# Side-chain swaps in a minibinder against a Mytilus GIY-YIG domain-containing protein

The target was a GIY-YIG domain-containing protein from Mytilus, or possibly one domain of it: MKITDMSDCCFYCERNINKCKKKIKVWKELQSKKYSAARLRTDRTVPKSHGIYCIRTVDGEVLYIGYSNSNVRKRLLAHCMGYDKQAIGKYLKGKDLSGFLLSWVVERKAECLEEQFIEFAKQQQGVRPKFNMKRGRSCRTTEE

The starting design was a minibinder of 64 residues: QSMEELIAEFLALRRSKRESGEMSPELAENFAIVMDMFGLDDGENVEYDEQDKEILANVIEWMQ

Structure prediction before any mutation:
């Protein structure tokens, strides 16, 4: 993975090396999980907690990065079952979920990571995640 | 439409499908998943937002 160099970290972190290291650590943890989306309906492994999450193809393409301040499980179910009208939900509705992987990290202030992680995915795969059509949430470094 | 009204409508729909004999195993599973999503099966005191209203309204529409 190319996102291990401090110079590649979010420009919002330039004044705080420890925050930059934390973001990279959380990103690596997010990318290391390979939970089959097909299991989401059958077990409770994905927690009802705040955090940041990622939806990928089994081939490793990041399709969507999102967050929840309260319940990552609910957001992932809404996307994977097509119960919301976001582009990712419309795309996944009716799909064989065994073709997709989920990952998450329980993390406070996950909304502050959204745009940074979209940029990490873009740097890693050459393009923004297909279904992150709007600029993600971010926070100024002084707000952390 | 309030979240309370949407929840009541959802539960009424589930009851109607059960009483009419239209509750396939697949439909029952989908109702159970939605019950879990919104904390309706264990009496959780859950805060809801406008996106939750939209999701539940969509669910009600699609499960008719």
């Amino acid at each position: 993975m190319k996102i291990t160099d401090m110079s590649d970290c979010c420009f919002y972190c330039e004044r705080n090396i420890n925050k930059c290291k934390k973001k990279i650590k959380v990103w690596k943890e997010l990318q290391s999980k390979k939970y089959s989306a097909a299991r989401l309906r059958t077990d409770r492994t994905v927690p009802k907690s705040h955090g940041i999450y990622c939806i990928r193809t089994v081939d490793g393409e990041v399709l969507y990065i999102g967050y929840s301040n309260s319940n990552v499980r609910k957001r992932l179910l809404a996307h994977c079952m097509g119960y919301d009208k976001q582009a990712i939900g419309k795309y996944l509705k009716g799909k064989d979920l065994s073709g997709f992987l989920l990952s998450w990290v329980v993390e406070r202030k996950a909304e502050c990571l959204e745009e940074q992680f979209i940029e990490f995915a873009k740097q890693q795969q050459g393009v923004r995640p297909k279904f992150n059509m709007k600029r993600g949430r971010s926070c100024r470094t002084t707000e952390e | 439409q309030s979240m309370e009204e949407l929840i009541a409508e959802f539960l009424a729909l589930r009851r109607s499908k059960r009483e009419s004999g239209e509750m396939s195993p697949e439909l029952a599973e989908n109702f159970a998943i939605v019950m879990d999503m919104f904390g309706l099966d264990d009496g959780e005191n859950v805060e809801y937002d406008e996106q939750d209203k939209e999701i539940l309204a969509n669910v009600i529409e699609w499960m008719q």

The site on the target combined a basic group of residues (Arg41, Arg44, Lys48, Arg73, Lys74, Arg75 and Lys85) with less polar surface at Leu77, Ala78, Met81 and Tyr83. The binder met it with its second and third helices. All structures and binding effects described here were computed, and none was measured.

Each mutant was built on the template, meaning the best design up to that point, and compared with it. Residues below belong to the binder unless assigned to the target.

1. Relative to the starting template, Ile33Arg with Ile55Leu was predicted to strongly disfavor complex formation. Ile33, in helix 2, had rested against the target's Arg41, and Ile55, in helix 3, against its Ala78. The mutant could not be placed reliably on the target, so its contacts were unknown. An arginine facing another arginine may have caused repulsion, but the effects of the two swaps could not be separated.

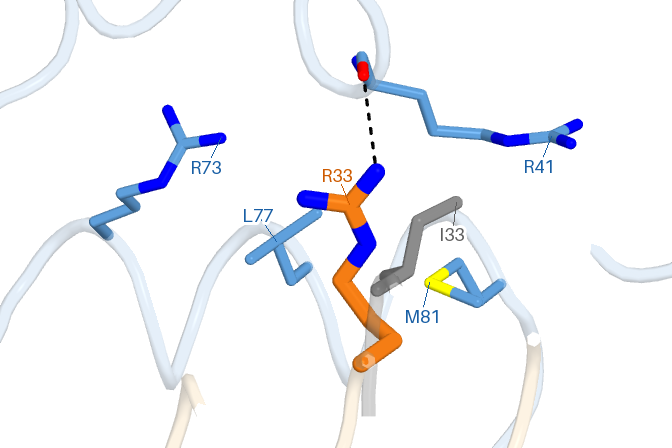
Ile33Arg near target Arg41, Arg73, Leu77 and Met81, with the old side chain in gray, the new one in orange and target residues in blue. Throughout, dashed lines are the polar contacts of just the one model drawn; some don't hold up in repeat predictions, and the text doesn't count them.

2. When Asn30Ser and Asp52Glu were introduced, the modelled complex was weaker. Asn30, in helix 2, had only grazed the target's Arg41, Met81 and Tyr83, whereas Asp52, in helix 3, had lain against its Lys74 and formed a salt bridge with it. No dependable arrangement emerged for the mutant. Glutamate keeps the charge but adds length, which may have misaligned that bridge, although the serine could also have been responsible.

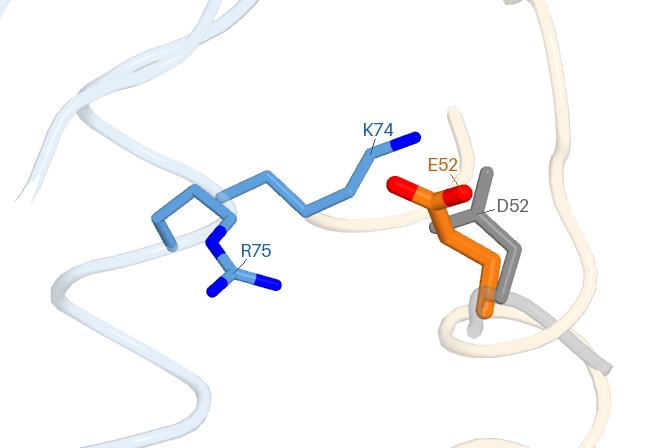
Asp52Glu beside target Lys74 and Arg75.

3. The predicted outcome of Ile55Asn for engagement of the target was a large loss. Isoleucine had offered a hydrocarbon surface to the target's Ala78, and with asparagine the binder's position became uncertain. An amide is costly to bury without hydrogen-bond partners, so position 55 probably needed a nonpolar side chain.

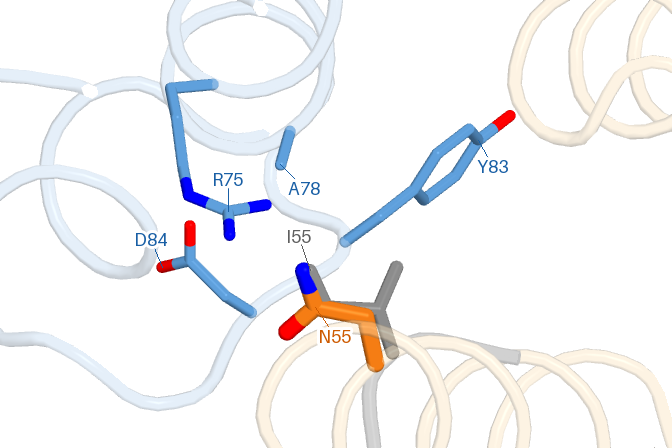
Ile55Asn with target Arg75, Ala78, Tyr83 and Asp84.

4. In computed binding, the Asp52Ile mutant was severely impaired. The swap removed the carboxylate that had paired with the target's Lys74, and no trustworthy model of the complex remained. Isoleucine could in principle lie along a lysine's carbon chain, but it cannot balance the charge, which suggested that the salt bridge mattered.

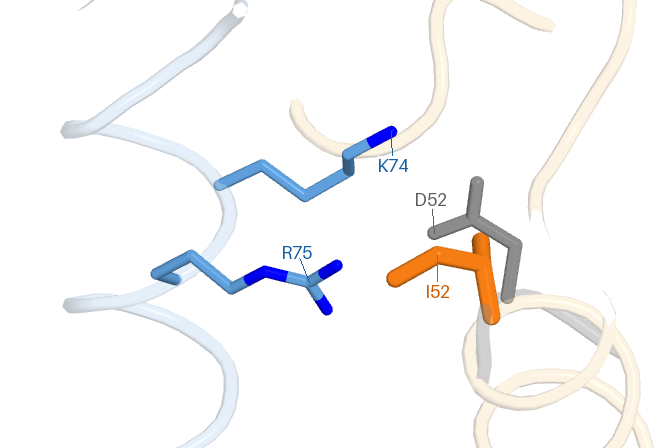
Asp52Ile, laid onto the earlier design's pose, beside target Lys74 and Arg75.

5. Asp36Glu together with Asp42Glu seemed, in the prediction, to help binding. Asp36, in helix 2, had formed salt bridges with the target's Arg44, Lys48 and Arg73. Glu36 kept these, gave up a backbone hydrogen bond to that lysine and now also lay against target Arg44 and Lys48. Loop position 42 made no lasting contact in either form, so the longer reach at 36 was the likelier cause, though it was not tested alone. This mutant became the template.

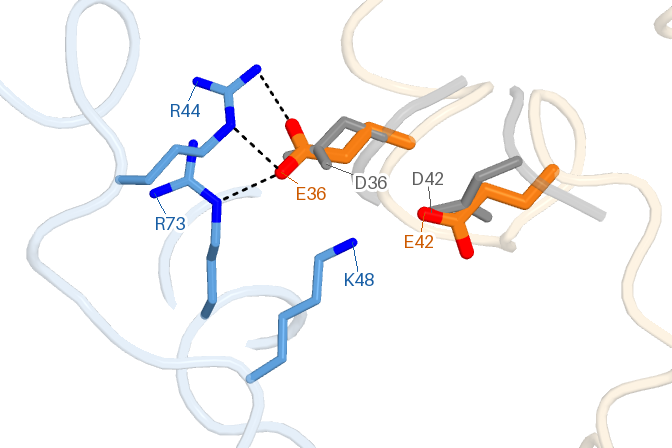
Asp36Glu and Asp42Glu, shown with target Arg44, Lys48 and Arg73.

6. Against the new template, Met37Thr with Trp62Gln was expected to make complex formation much less favorable. Met37, in helix 2, had nestled among the target's Lys74, Leu77, Ala78 and Tyr83, while Trp62, near the end of helix 3, had touched its Tyr83 and Lys93. The mutant found no convincing position on the target. Both swaps put in smaller, more polar side chains, so lost packing was a plausible cause, but this pair alone could not show where.

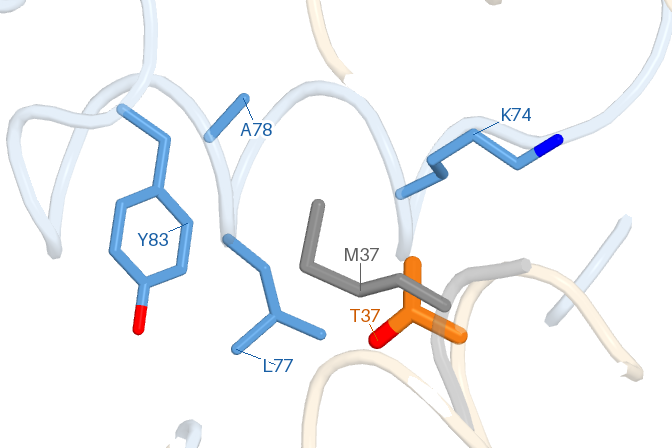
Met37Thr among target Lys74, Leu77, Ala78 and Tyr83.

7. With Ile55Val in place, the predicted complex was tighter. In the template, Ile55 had leaned on the target's Tyr83; valine, one carbon smaller, touched both that ring and target Asp84. Elsewhere, Glu44 gained a salt bridge to target Lys48, and target Lys74 gained a backbone hydrogen bond from Glu47 and packing from Asp52. Trimming the side chain while keeping it nonpolar may have let the whole binder settle better. Val55 was carried forward.

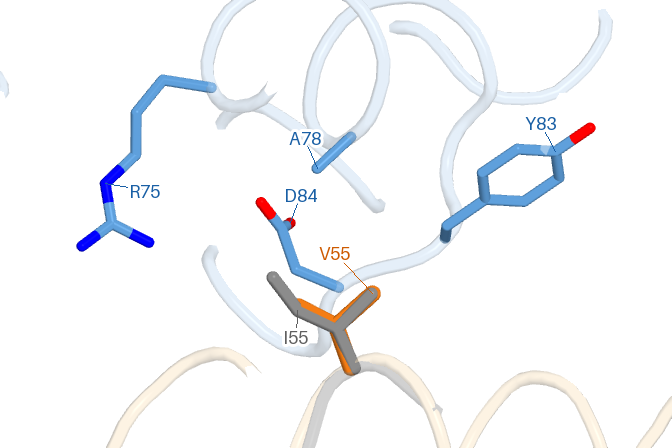
Ile55Val with target Arg75, Ala78, Tyr83 and Asp84.

8. For Asn58Leu, the computed result was a large loss of target engagement. Asn58, in helix 3, had hydrogen-bonded to the backbone of the target's Tyr83 and rested on its Lys85. Leucine lay against target Asp84 and Lys85 but could not make that bond. Although Glu54 gained packing and a salt bridge with the same lysine, Ile33 and Met37 both lost target Tyr83, and Ile33 also lost target Leu77. The amide probably helped to hold the tyrosine's loop in register with the binder.

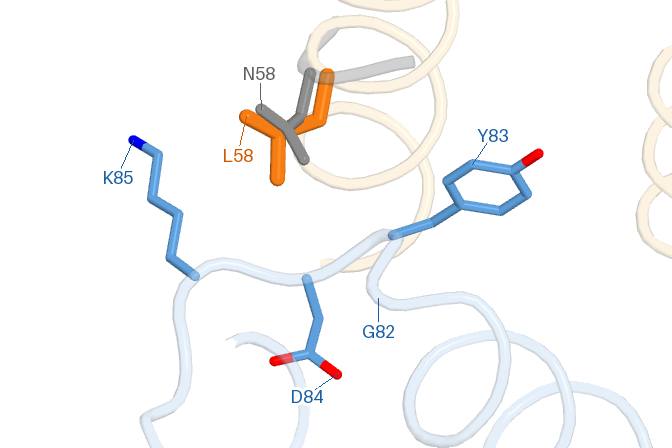
Asn58Leu beside target Gly82, Tyr83, Asp84 and Lys85.

9. Binding-wise, the Gln51Glu mutant was predicted to be impaired. Gln51, in helix 3, had lain along the target's Arg75 and hydrogen-bonded to it. Glutamate made a salt bridge instead, but Asp49 lost its own bridge to that arginine, and the Glu47 backbone bond to target Lys74 disappeared. The new acid seemed to displace an existing partner, so an added charge pair need not be a net gain.

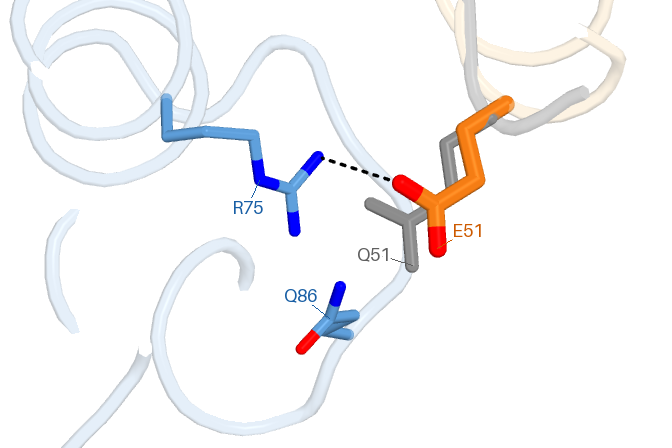
Gln51Glu near target Arg75 and Gln86.

10. Gln51Tyr combined with Val55Phe appeared to hurt modelled binding badly. Tyr51 still touched the target's Arg75, reached its Ala78 and Asp84, and hydrogen-bonded to the aspartate in place of the arginine. Phe55 added target Ala78 to valine's contacts, and Met63 reached target Tyr83. In helix 2, however, Glu29 lost its salt bridge to target Arg41, and Ile33 and Val34 came away from target Tyr83. The two rings on helix 3 may have pried the neighboring helix off the site.

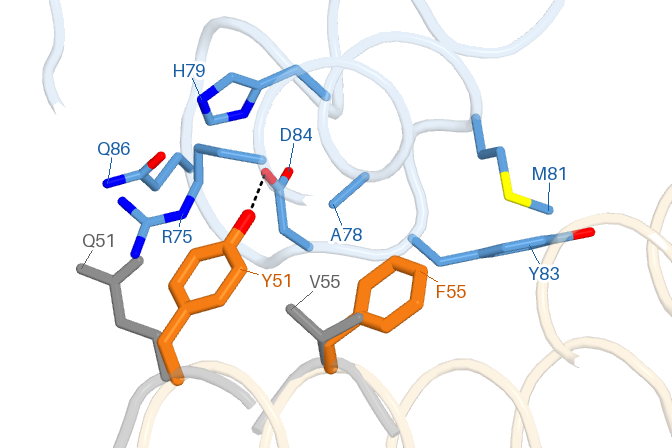
Gln51Tyr and Val55Phe with target residues including Arg75, Ala78, Tyr83 and Asp84.

11. Compared with the template, Glu36Val was computed to weigh heavily against complex formation. Glu36 had bridged to the target's Arg44 and Arg73 and lain against the former, while valine made no stable contact. Ile33 also lost target Arg41 and Leu77, and Glu47 lost its backbone bond to target Lys74. A short, uncharged side chain presumably had little to offer this basic patch.

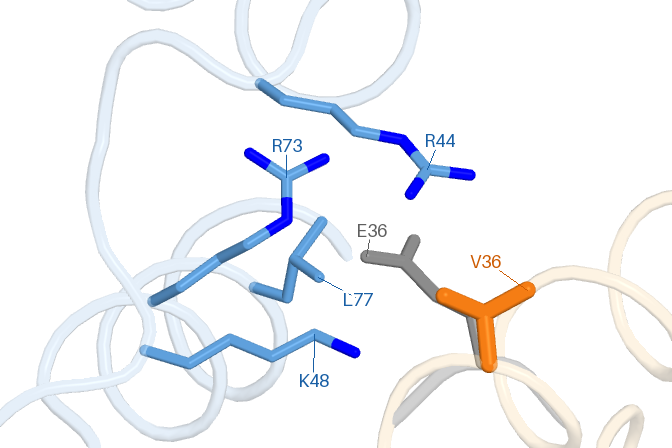
Glu36Val with target Arg44, Lys48, Arg73 and Leu77.

12. When Ile33Leu and Glu36Leu were introduced, the predicted complex was far weaker. Leu33 touched the same target residues as isoleucine had: Arg41, Leu77, Met81 and Tyr83. Leu36 kept none of glutamate's contacts, and the links from Glu44 to target Lys48 and from Glu47 to target Lys74 were lost too. Read alongside Glu36Val, this pointed to the missing acid, without ruling out a cost from Leu33.

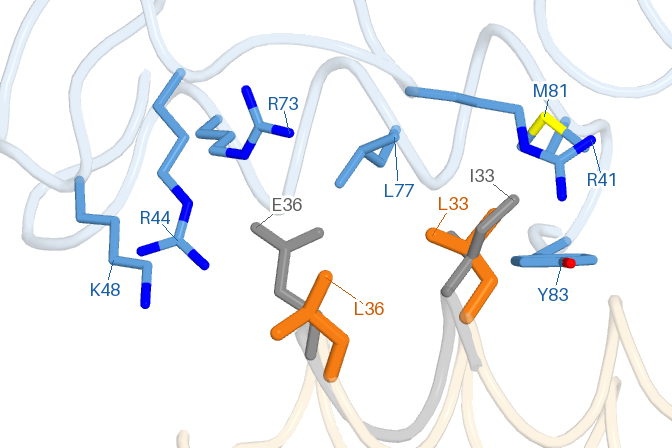
Ile33Leu and Glu36Leu with target residues including Arg41, Arg44, Arg73, Leu77 and Tyr83.

13. The modelled outcome of Asn30His with Trp62Gln for target engagement was an improvement. His30 kept asparagine's packing and hydrogen bond with the target's Tyr83, though not its additional backbone bond. Gln62 traded tryptophan's contact with that ring for a hydrogen bond to the backbone of target Gly82, perhaps a better match for the loop. Yet Glu47 lost its bond to target Lys74, and target Arg75 lost the Asp49 bridge and Gln51 packing, so the contacts did not fully explain the gain. Both swaps entered the template, with neither credited alone. That Gln62 was tolerated here cast suspicion on Met37Thr in mutant 6.

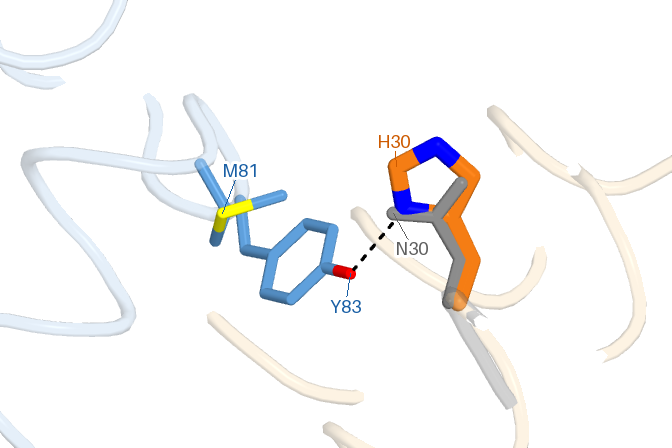
Asn30His beside target Met81 and Tyr83.

14. In predicted binding, the Met37Ile mutant was greatly impaired. Isoleucine still met the target's Lys74, Leu77 and Tyr83 but missed its Ala78. His30 also stopped packing against target Tyr83, and Phe38 against target Lys74. Methionine's flexible, unbranched chain probably fitted a space that a side chain branched close to the backbone could not.

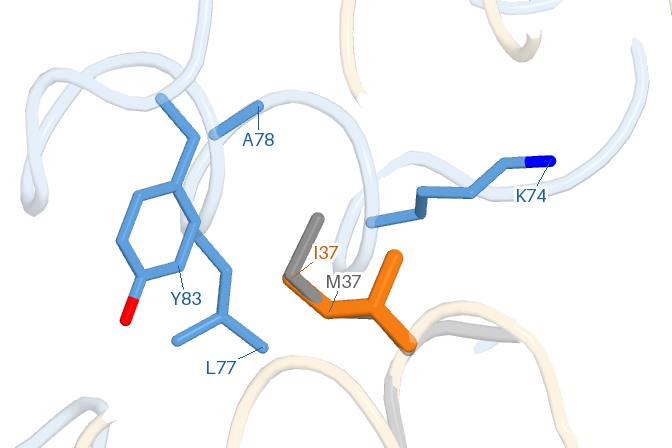
Met37Ile among target Lys74, Leu77, Ala78 and Tyr83.

15. Met37Leu paired with Glu61Asp seemed to do great harm to computed binding. Leu37 kept the target's Lys74 and Leu77 but lost its Ala78 and Tyr83. Glu61, in helix 3, had only brushed target Lys85, and Asp61 had no regular partner. Gln51 gained contacts with target Arg75 and Gln86, but His30 lost its packing against target Tyr83, and Glu36 its packing against target Arg44 and its bridge to target Arg73. Leucine was the likelier cause, again suggesting that shape mattered at 37 as well as hydrophobicity.

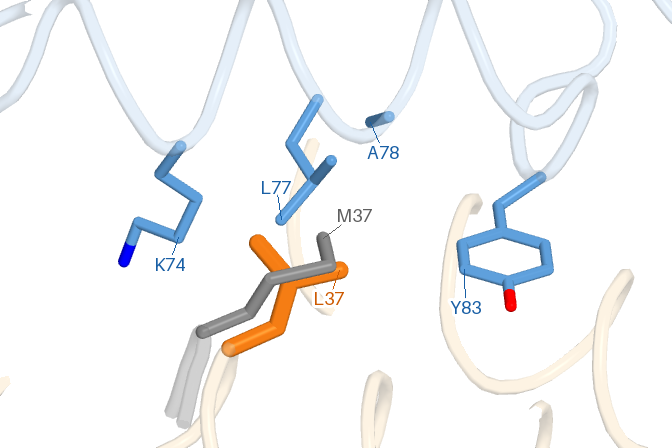
Met37Leu among target Lys74, Leu77, Ala78 and Tyr83.

16. Relative to the template, Glu61Tyr was predicted to leave complex formation essentially unaffected. Glutamate had scarcely reached the target's Lys85, and tyrosine formed no persistent contact. Position 61 apparently lay too far toward the rim for this change of charge and size to matter. The template kept Glu61.

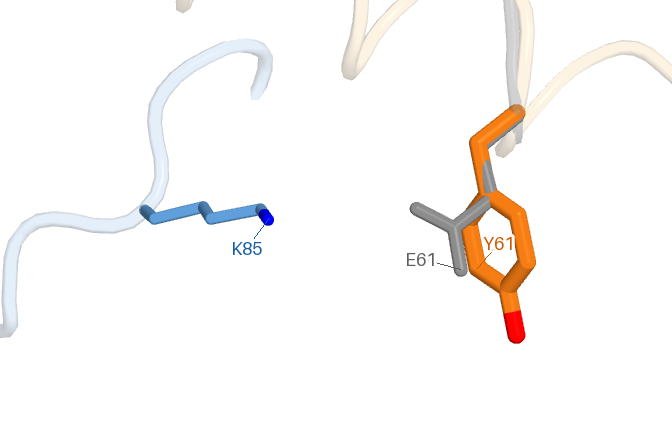
Glu61Tyr with target Lys85.

17. Once Glu54Asp and Val55Tyr were introduced, the modelled complex was weaker. Neither acid at position 54, in helix 3, engaged the target consistently. Tyr55 kept valine's contacts with target Ala78 and Asp84 but exchanged target Tyr83 for target Lys74, which Phe38 no longer touched. As in mutant 10, a ring at 55 may have crowded the interface, although neither ring was tested alone.

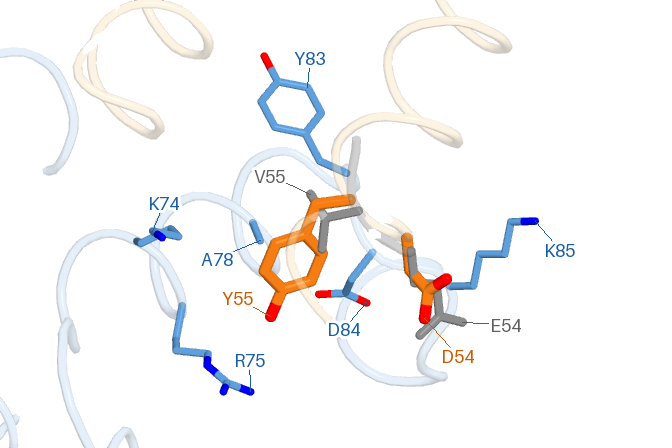
Val55Tyr and Glu54Asp with target residues including Lys74, Ala78, Tyr83 and Asp84.

The best design overall was mutant 13, which carried Asn30His, Asp36Glu, Asp42Glu, Ile55Val and Trp62Gln. It was predicted to bind far better than the starting design, and its interface was modelled with confidence.

Its sequence was: QSMEELIAEFLALRRSKRESGEMSPELAEHFAIVMEMFGLDEGENVEYDEQDKEVLANVIEQMQ

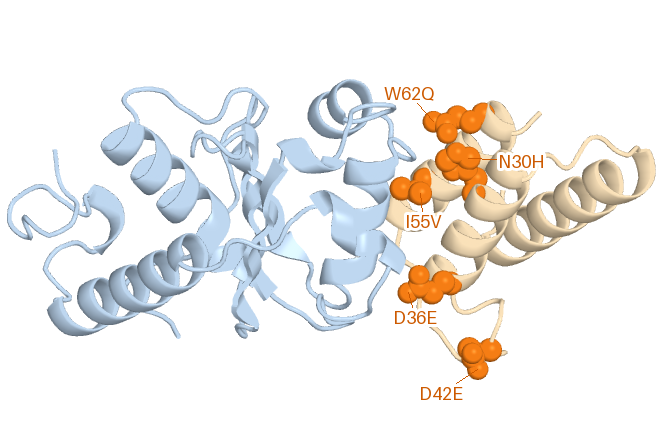
The whole final complex, with the target in pale blue, the binder in pale orange and the side chains that differ from the start as orange spheres.

The predictions favored a binder that gathered nonpolar side chains around the target's Tyr83 and nearby Leu77, Ala78 and Met81. Ile33, Val34, Met37, Val55, Val59 and Met63 supplied that surface, with Phe38 against target Lys74. Methionine was preferred at 37, and the small, nonpolar valine at 55. Polar side chains secured the tyrosine's loop: His30 bonded to target Tyr83, Asn58 to its backbone and Gln62 to the backbone of target Gly82.

Around this center, the predictions favored acids facing the target's basic residues, most clearly Glu36 at target Arg44 and Arg73 and Asp52 at target Lys74. Glu29 and Glu44 also paired with target Arg41 and Lys48, respectively, but were never varied. Opposite target Arg75, neutral Gln51 fared better than an acid. The changes to avoid were nonpolar replacements at 36, 52 or 58, shorter or branched residues at 37 and asparagine at 55, along with, on the less certain evidence of paired swaps, arginine at 33 and aromatic rings at 51 or 55.